The target is pig (Sus scrofa) macrophage migration inhibitory factor.

Target sequence: MPMFVVNTNVPRASVPDGFLSELTQQLVQAMGKPAQYIAVHVVPDQLMAFGGSSEPCALCSLHSIGKIGGAQNRSYSKLLCGLLAERLRISPDRIYINYYDMNAANVGWNGSTFA

Starting nanobody, numbered sequentially rather than by an antibody scheme: EVQLQASGGGLVQAGGSLRLSCAASGRTFSGLAIAWFRQAPGKEREFVTAIVGKGDFTSYTDSVKGRFTISRDNAKNTVYLEMNSLKPEDTAVYYCATPEDESAQGSILPEDYDYWGQGTQVTVSS

Predicted structure:
């Protein structure tokens, strides 16, 4: 039940076609969860600063029921920072990703929870 | 702790239908992730479908989507796999599995599953 959000000051026009699909498929491979469980959200054109600078940057979150941990998160940071650098031209040192390991009882879907 | 019993396999002609069952004992299935995997001769186990959580969130591998349906009967502590429009490439030993803890829920990776039923053979003749 991975949920990945990117907030960025990169313009909408700079977001490539197919980026959402690419993020989804890369997360399938990295997390071993089917695409049907994955939600991705890219929010461009935001008023942002990182280190006092308005150069391209991103503030991201990855929520998941499991598949969150020290070694796994280091792998995700390498993958996701690489994708954002390649596709959105955001330097990896201007990207924060927060990781959240969710209890199944705290994730709702279709009028119920995953507990 | 958890024991799984898979049944319902058999020989069927292409285009036919089968219903597999996975019954659990030692633990209530309600809220548990139950996945079906299959293994054809000479191949590794592959993910087929899963049902997860009390809301019965389902997922399917692309090759079975629209033909297979997973469901759960909590009163009977049983998960079903309805297989329709069967093809020769569906021929495999089918296994049901569940993880020890919820962090592995819905995983497509066999190594994330701790408890496995015996396999049931499905053979689809052309």
């Amino acid at each position: 039940m991975p949920m990945f959000v990117v907030n960025t000051n990169v313009p909408r026009a700079s977001v490539p076609d197919g980026f959402l699909s690419e993020l989804t498929q890369q997360l399938v491979q990295a997390m071993g969860k089917p695409a049907q469980y994955i939600a991705v959200h890219v929010v461009p054109d935001q008023l942002m600063a990182f280190g006092g600078s308005s150069e391209p940057c991103a503030l991201c979150s990855l929520h998941s029921i499991g598949k969150i941990g020290g070694a796994q998160n280091r792998s995700y940071s390498k993958l996701l920072c690489g994708l954002l650098a390649e596709r959105l031209r955001i330097s990896p040192d201007r990207i924060y990703i927060n990781y959240y390991d969710m209890n199944a009882a705290n994730v709702g879907w279709n009028g119920s929870t995953f507990a | 702790e958890v024991q799984l019993q898979a049944s319902g396999g058999g020989l069927v002609q292409a285009g036919g239908s089968l219903r597999l069952s996975c019954a659990a004992s030692g633990r209530t299935f309600s809220g548990l992730a139950i996945a079906w995997f299959r293994q054809a001769p000479g191949k590794e186990r592959e993910f087929v479908t899963a049902i997860v959580g009390k809301g019965d969130f389902t997922s399917y591998t692309d090759s079975v989507k629209g033909r297979f349906t997973i469901s759960r009967d909590n009163a009977k502590n049983t998960v079903y796999l309805e297989m329709n429009s069967l093809k020769p490439e569906d021929t495999a030993v089918y296994y049901c599995a569940t993880p020890e803890d919820e962090s592995a829920q819905g995983s497509i990776l066999p190594e994330d599953y701790d408890y496995w039923g015996q396999g049931t053979q499905v053979t689809v003749s052309s």

Nothing here is measured: the structures and the effects on binding are a prediction model's guesses, presumably sensible ones.

K54P, in CDR2 of the nanobody, is predicted to boost binding greatly over the starting design. The lysine only grazes target Ser112, Thr113 and Ala115, whereas proline rests against Phe114 and Ala115 at the target's C-terminus. The binder also gains hydrogen bonds to target Tyr37, from Ser59 and the backbone of Phe57. A compact nonpolar ring probably suits this patch better than a long charged chain, and it may steady the loop too. This mutant becomes the template.

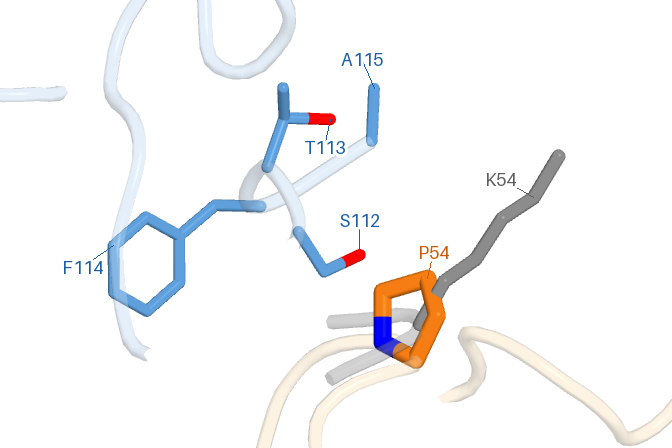
K54P beside target Ser112, Thr113, Phe114 and Ala115, with the old side chain in gray, the new one in orange and target residues in blue. The close-ups each come from a single predicted structure, whose polar contacts are dashed; a bond that most other predictions lack is treated as absent in the text.

With S103D and Q105K in CDR3, predicted binding is far weaker. In the template, both positions hydrogen-bond through their backbones to target Lys33, and binder Gln105 also lies against target Phe114 and hydrogen-bonds to its backbone. The mutant cannot be placed reliably, so there are no new contacts to inspect. A positive charge near target Lys33 could be unwelcome, but the two substitutions cannot be separated.

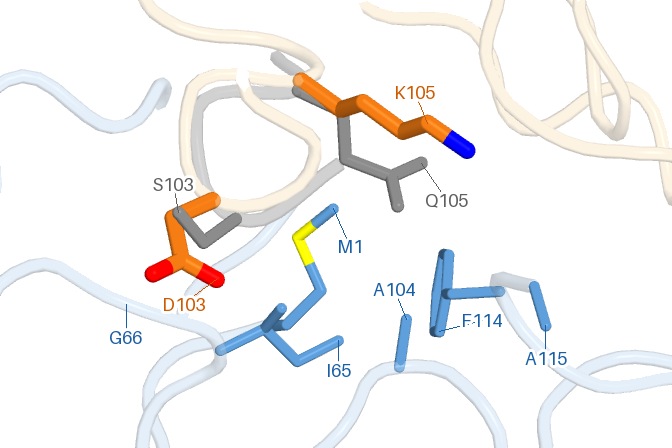
S103D and Q105K with target Met1, Ile65, Gly66, Ala104, Phe114 and Ala115.

The combination of S103F, G106Y and D112N is strongly disfavored by the calculation. Binder Ser103 has its backbone bond to target Lys33, binder Gly106 skims target Gly32, Lys33, Pro34 and Tyr37, and binder Asp112 forms a salt bridge with target Lys67. No dependable complex emerges for the mutant. Crowding by the aromatic rings and loss of the negative charge are both plausible causes.

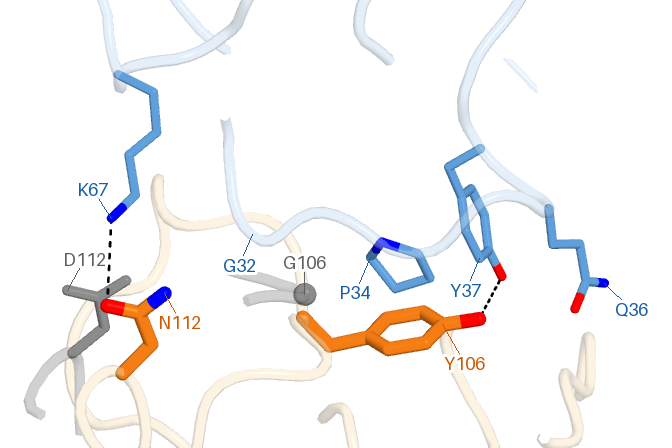
G106Y and D112N with target Gly32, Pro34, Gln36, Tyr37 and Lys67.

S59N, in CDR2, is expected to give a much weaker binder. The serine nestles against target Pro34, Gln36 and Tyr37 and hydrogen-bonds to the tyrosine. With asparagine, the binding mode becomes uncertain. Both residues are polar, so the site likely depends on serine's small size and the position of its hydroxyl.

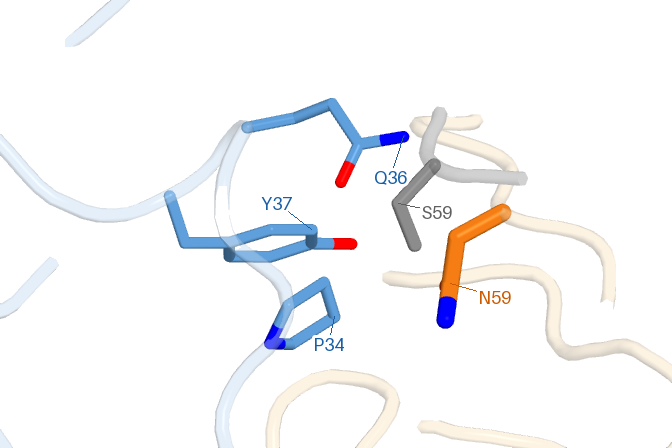
S59N next to target Pro34, Gln36 and Tyr37.

When S103D is paired with Q105L, the modelled interface deteriorates. Binder Asp103 gives up the backbone bond to target Lys33 and touches target Gly66, with the like charge of target Asp101 nearby. Binder Leu105 keeps its own backbone bond to Lys33 but loses both the packing and the hydrogen bond with target Phe114, the latter being impossible for a hydrocarbon side chain. Binder Val52 also leaves target Met1, and binder Ser59 loses its hydrogen bond to target Tyr37. The missing glutamine amide is a reasonable suspect, though it is not tested alone.

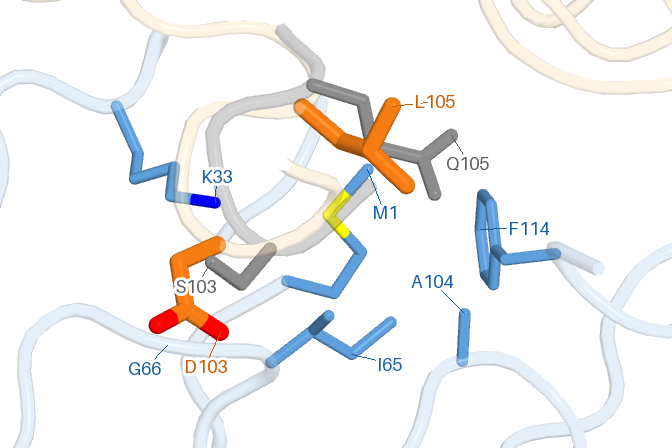
S103D and Q105L among target Met1, Lys33, Ile65, Gly66, Ala104 and Phe114.

With V52I, G55A and S103D together, predicted binding is stronger. Binder Ile52 meets the same target residues as valine does: Met1, Tyr37 and Phe114. Binder Ala55 settles against target Trp109, which glycine hardly reaches. Binder Asp103 touches target Gly66 and this time keeps the backbone bond to target Lys33, although it is again close to target Asp101.

A little extra nonpolar surface against the target's aromatic rings may explain the gain, but no single substitution can take the credit. Aspartate is evidently tolerable at 103, which casts more suspicion on the earlier replacements of binder Gln105. All three substitutions join the template.

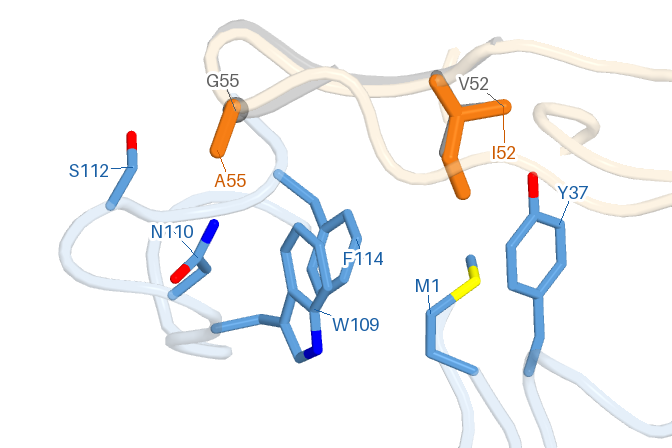
V52I and G55A with target Met1, Tyr37, Trp109, Asn110, Ser112 and Phe114.

P54L is predicted to diminish binding sharply. Leucine makes a main-chain hydrogen bond with target Ala115 but lacks proline's packing against target Phe114 and Ala115. The surrounding contacts change too: binder Phe57 picks up target Ser112 and Thr113, and the backbone of binder Thr58 bonds to target Tyr37. Meanwhile, binder Ile52 loses target Met1 and Tyr37, and binder Ala55 loses target Trp109. Proline's shape or rigidity therefore seems to matter beyond its being nonpolar, and it stays.

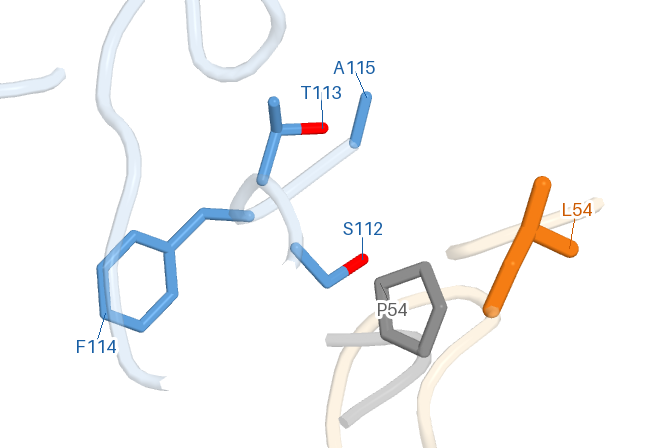
P54L beside target Ser112, Thr113, Phe114 and Ala115.

Next door, G53D makes the modelled interface deteriorate badly. Either residue has only marginal contact with target Phe114, so direct contacts do not explain the result. Elsewhere, binder Ala55 gains target Phe114 and binder Asp103 gains target Ile65, but the binder loses Ile52's contact with target Met1, Ser59's hydrogen bond to target Tyr37 and Glu102's contact with target Ala104. Glycine may allow a loop shape that aspartate disturbs.

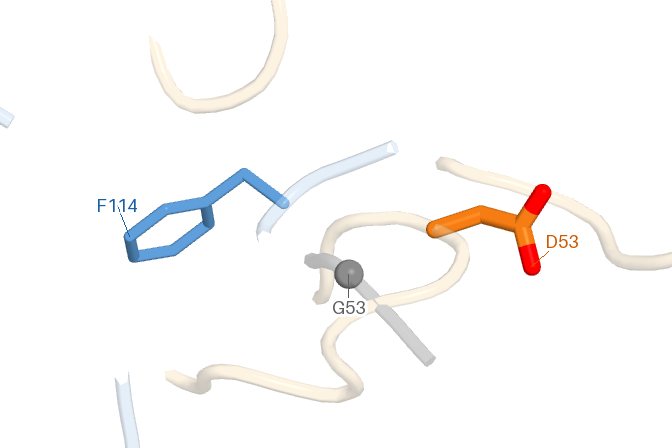
G53D near target Phe114.

The mutant carrying A55L, D56V and G106V is expected to be a far weaker binder. In the template, binder Ala55 sits against target Trp109, binder Asp56 brushes the same ring, and binder Gly106 lies close to target Pro34 and Tyr37. The calculation finds no convincing way to dock the mutant. Excess bulk at 55 or 106 is a possible reason, as is removal of the aspartate.

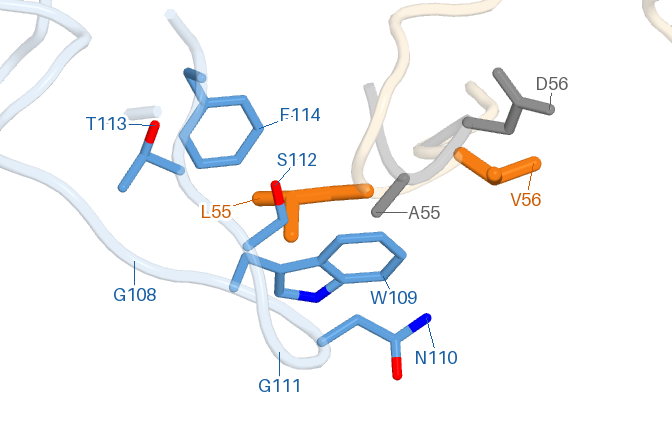
A55L and D56V, laid onto the template's pose, with target residues Gly108 through Phe114, including Trp109.

F57L leaves predicted binding much weaker. Binder Phe57 contacts three aromatic target residues, Tyr37, Trp109 and Phe114, and its backbone hydrogen-bonds to Tyr37. The leucine mutant has no trustworthy placement. Leucine is hydrophobic too, but presumably cannot supply the broad, flat face that this cluster accommodates.

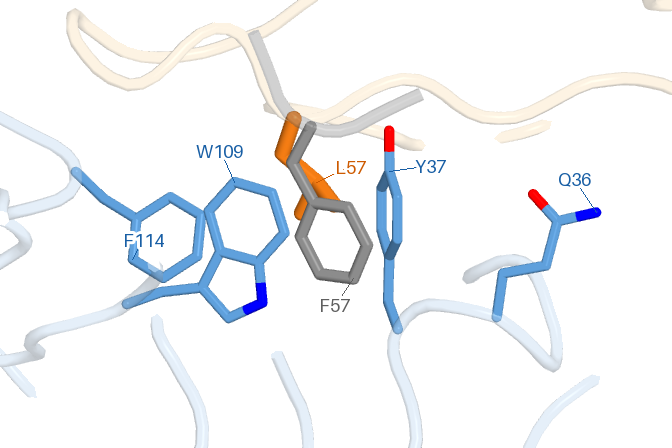
F57L among target Gln36, Tyr37, Trp109 and Phe114.

At the same position, F57S is heavily disfavored by the calculation. Again the binder's orientation is unresolved. A small polar side chain would leave the target's aromatic cluster largely uncovered, which fits the idea that the phenyl ring is an anchor.

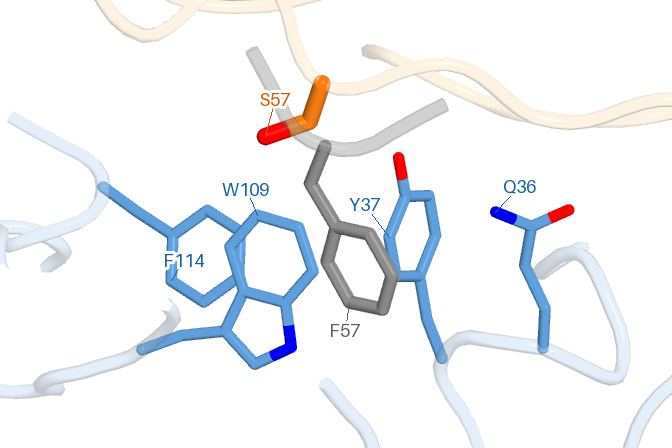
F57S among target Gln36, Tyr37, Trp109 and Phe114.

G106L, in CDR3, is predicted to diminish binding greatly. Leucine does press against target Pro34 and Tyr37, which glycine only skims. As with P54L, binder Phe57 gains target Ser112 and Thr113, and binder Thr58 gains a backbone bond to target Tyr37. However, binder Ile52 comes away from target Met1 and Tyr37, and binder Pro54 from target Phe114. The added bulk seems to lever CDR2 out of its seat, so a new local contact can cost more than it brings. Crowding would also fit the mutants with tyrosine or valine here.

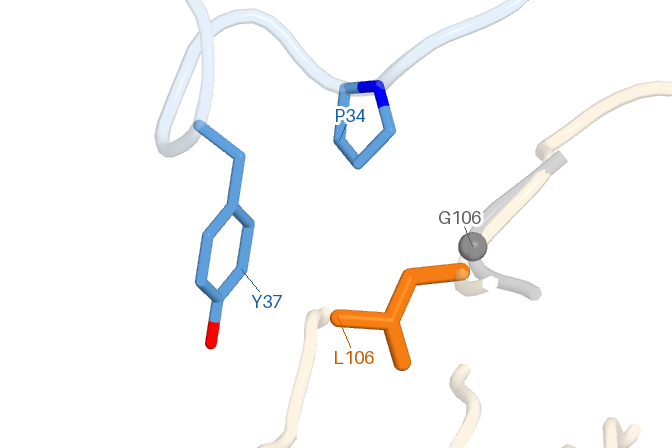
G106L next to target Pro34 and Tyr37.

Combining S107F with I108A makes predicted binding far weaker. Binder Ser107 is in only light contact with target Gly32 and Lys67, while binder Ile108 pairs its backbone with target Gly32 and leans on both Gly32 and Pro34. The mutant yields no reliable complex. Alanine may remove useful packing, or phenylalanine may not fit.

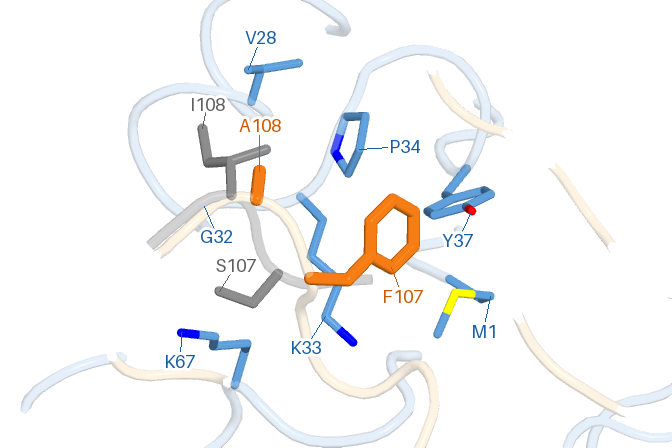
S107F and I108A, laid onto the template's pose, with target residues including Gly32, Lys33, Pro34 and Lys67.

F57Y, Q105D and D112P together are expected to produce a much weaker binder. Each alters an established contact: binder Phe57 with the aromatic cluster, binder Gln105 with target Lys33 and Phe114, and binder Asp112 with target Lys67. Proline cannot form the salt bridge, and aspartate cannot donate a hydrogen bond as glutamine does. With no credible structure and three substitutions at once, the effect of the tyrosine itself remains unknown.

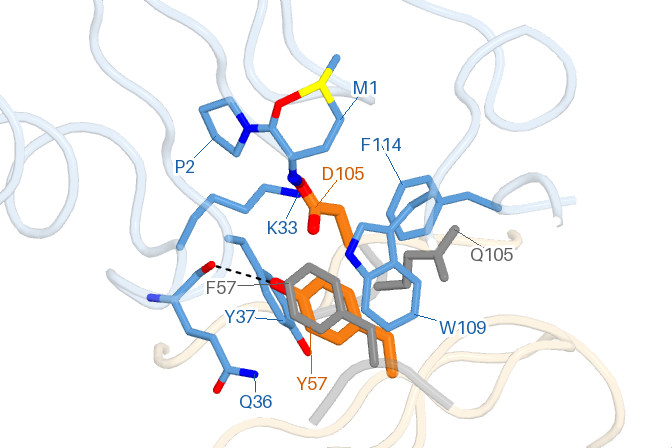
F57Y and Q105D with target residues including Lys33, Tyr37, Trp109 and Phe114.

With A104G and L109N in the binder's CDR3, the modelled interface improves. Binder Ala104 has no consistent target contact, and the glycine just brushes target Lys33. Binder Leu109 rests on target Gly32, whereas asparagine only grazes target Gly32 and Lys67. These contacts do not account for the gain, although extra backbone freedom or a polar residue at the rim might help. Both substitutions enter the template.

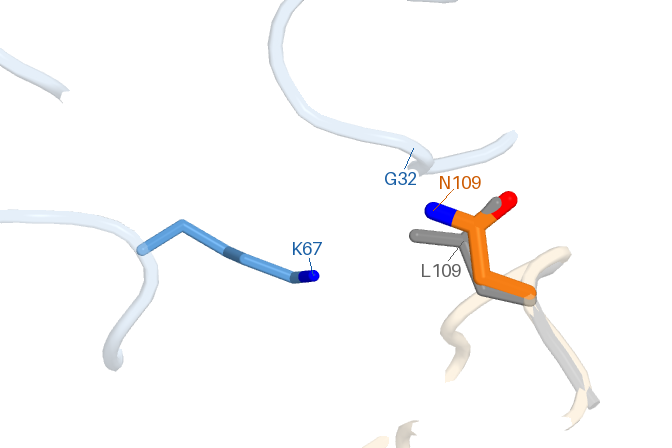
L109N near target Gly32 and Lys67.

I51L, in CDR2, is disfavored by the calculation. Both isomers scarcely reach target Tyr37, and the visible changes are in CDR3. Binder Glu102 gains contact with target Ile65, while binder Asp103 hydrogen-bonds to the backbone of target Lys67 and is no longer near target Asp101. These look helpful, so the contacts leave the outcome unexplained. Isoleucine is retained.

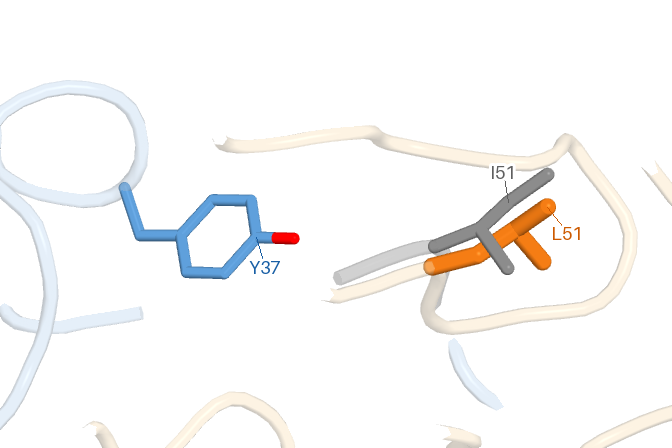
I51L near target Tyr37.

The best design overall carries V52I, K54P, G55A, S103D, A104G and L109N. Its predicted binding is far stronger than that of the starting nanobody, and its interface is modelled with confidence.

Final sequence: EVQLQASGGGLVQAGGSLRLSCAASGRTFSGLAIAWFRQAPGKEREFVTAIIGPADFTSYTDSVKGRFTISRDNAKNTVYLEMNSLKPEDTAVYYCATPEDEDGQGSINPEDYDYWGQGTQVTVSS

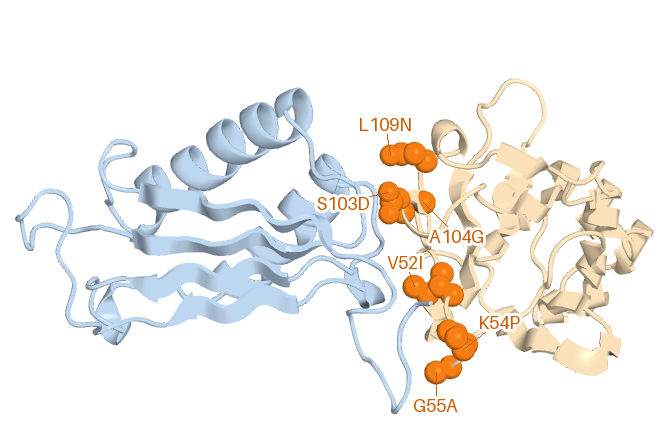
The whole final complex, with the target in pale blue, the binder in pale orange and the side chains that differ from the start as orange spheres.

For this target, the predictions favor a closely fitted, mostly nonpolar CDR2 surface against target Met1, Tyr37, Trp109 and Phe114. On the binder, that means phenylalanine at 57 and proline at 54, supported by a branched aliphatic residue at 52 and a small one such as alanine at 55. Serine is preferred at 59, where it hydrogen-bonds to target Tyr37.

In CDR3, the favored designs keep Gln105 bonded to target Lys33 and Phe114, Ile108 against target Gly32 and Pro34, and Asp112 paired with target Lys67. They also accommodate Asp103, Gly104 and Asn109 on the binder. The evidence for all six positions comes from combined substitutions, so it is less direct.

The calculations argue against enlarging binder Gly53, Ser59 or Gly106, removing the ring at 57, or treating leucine as a stand-in for binder Ile51 or Pro54. Shape appears to count for more than added hydrophobic bulk, especially where that bulk pulls CDR2 away from the target's aromatic patch.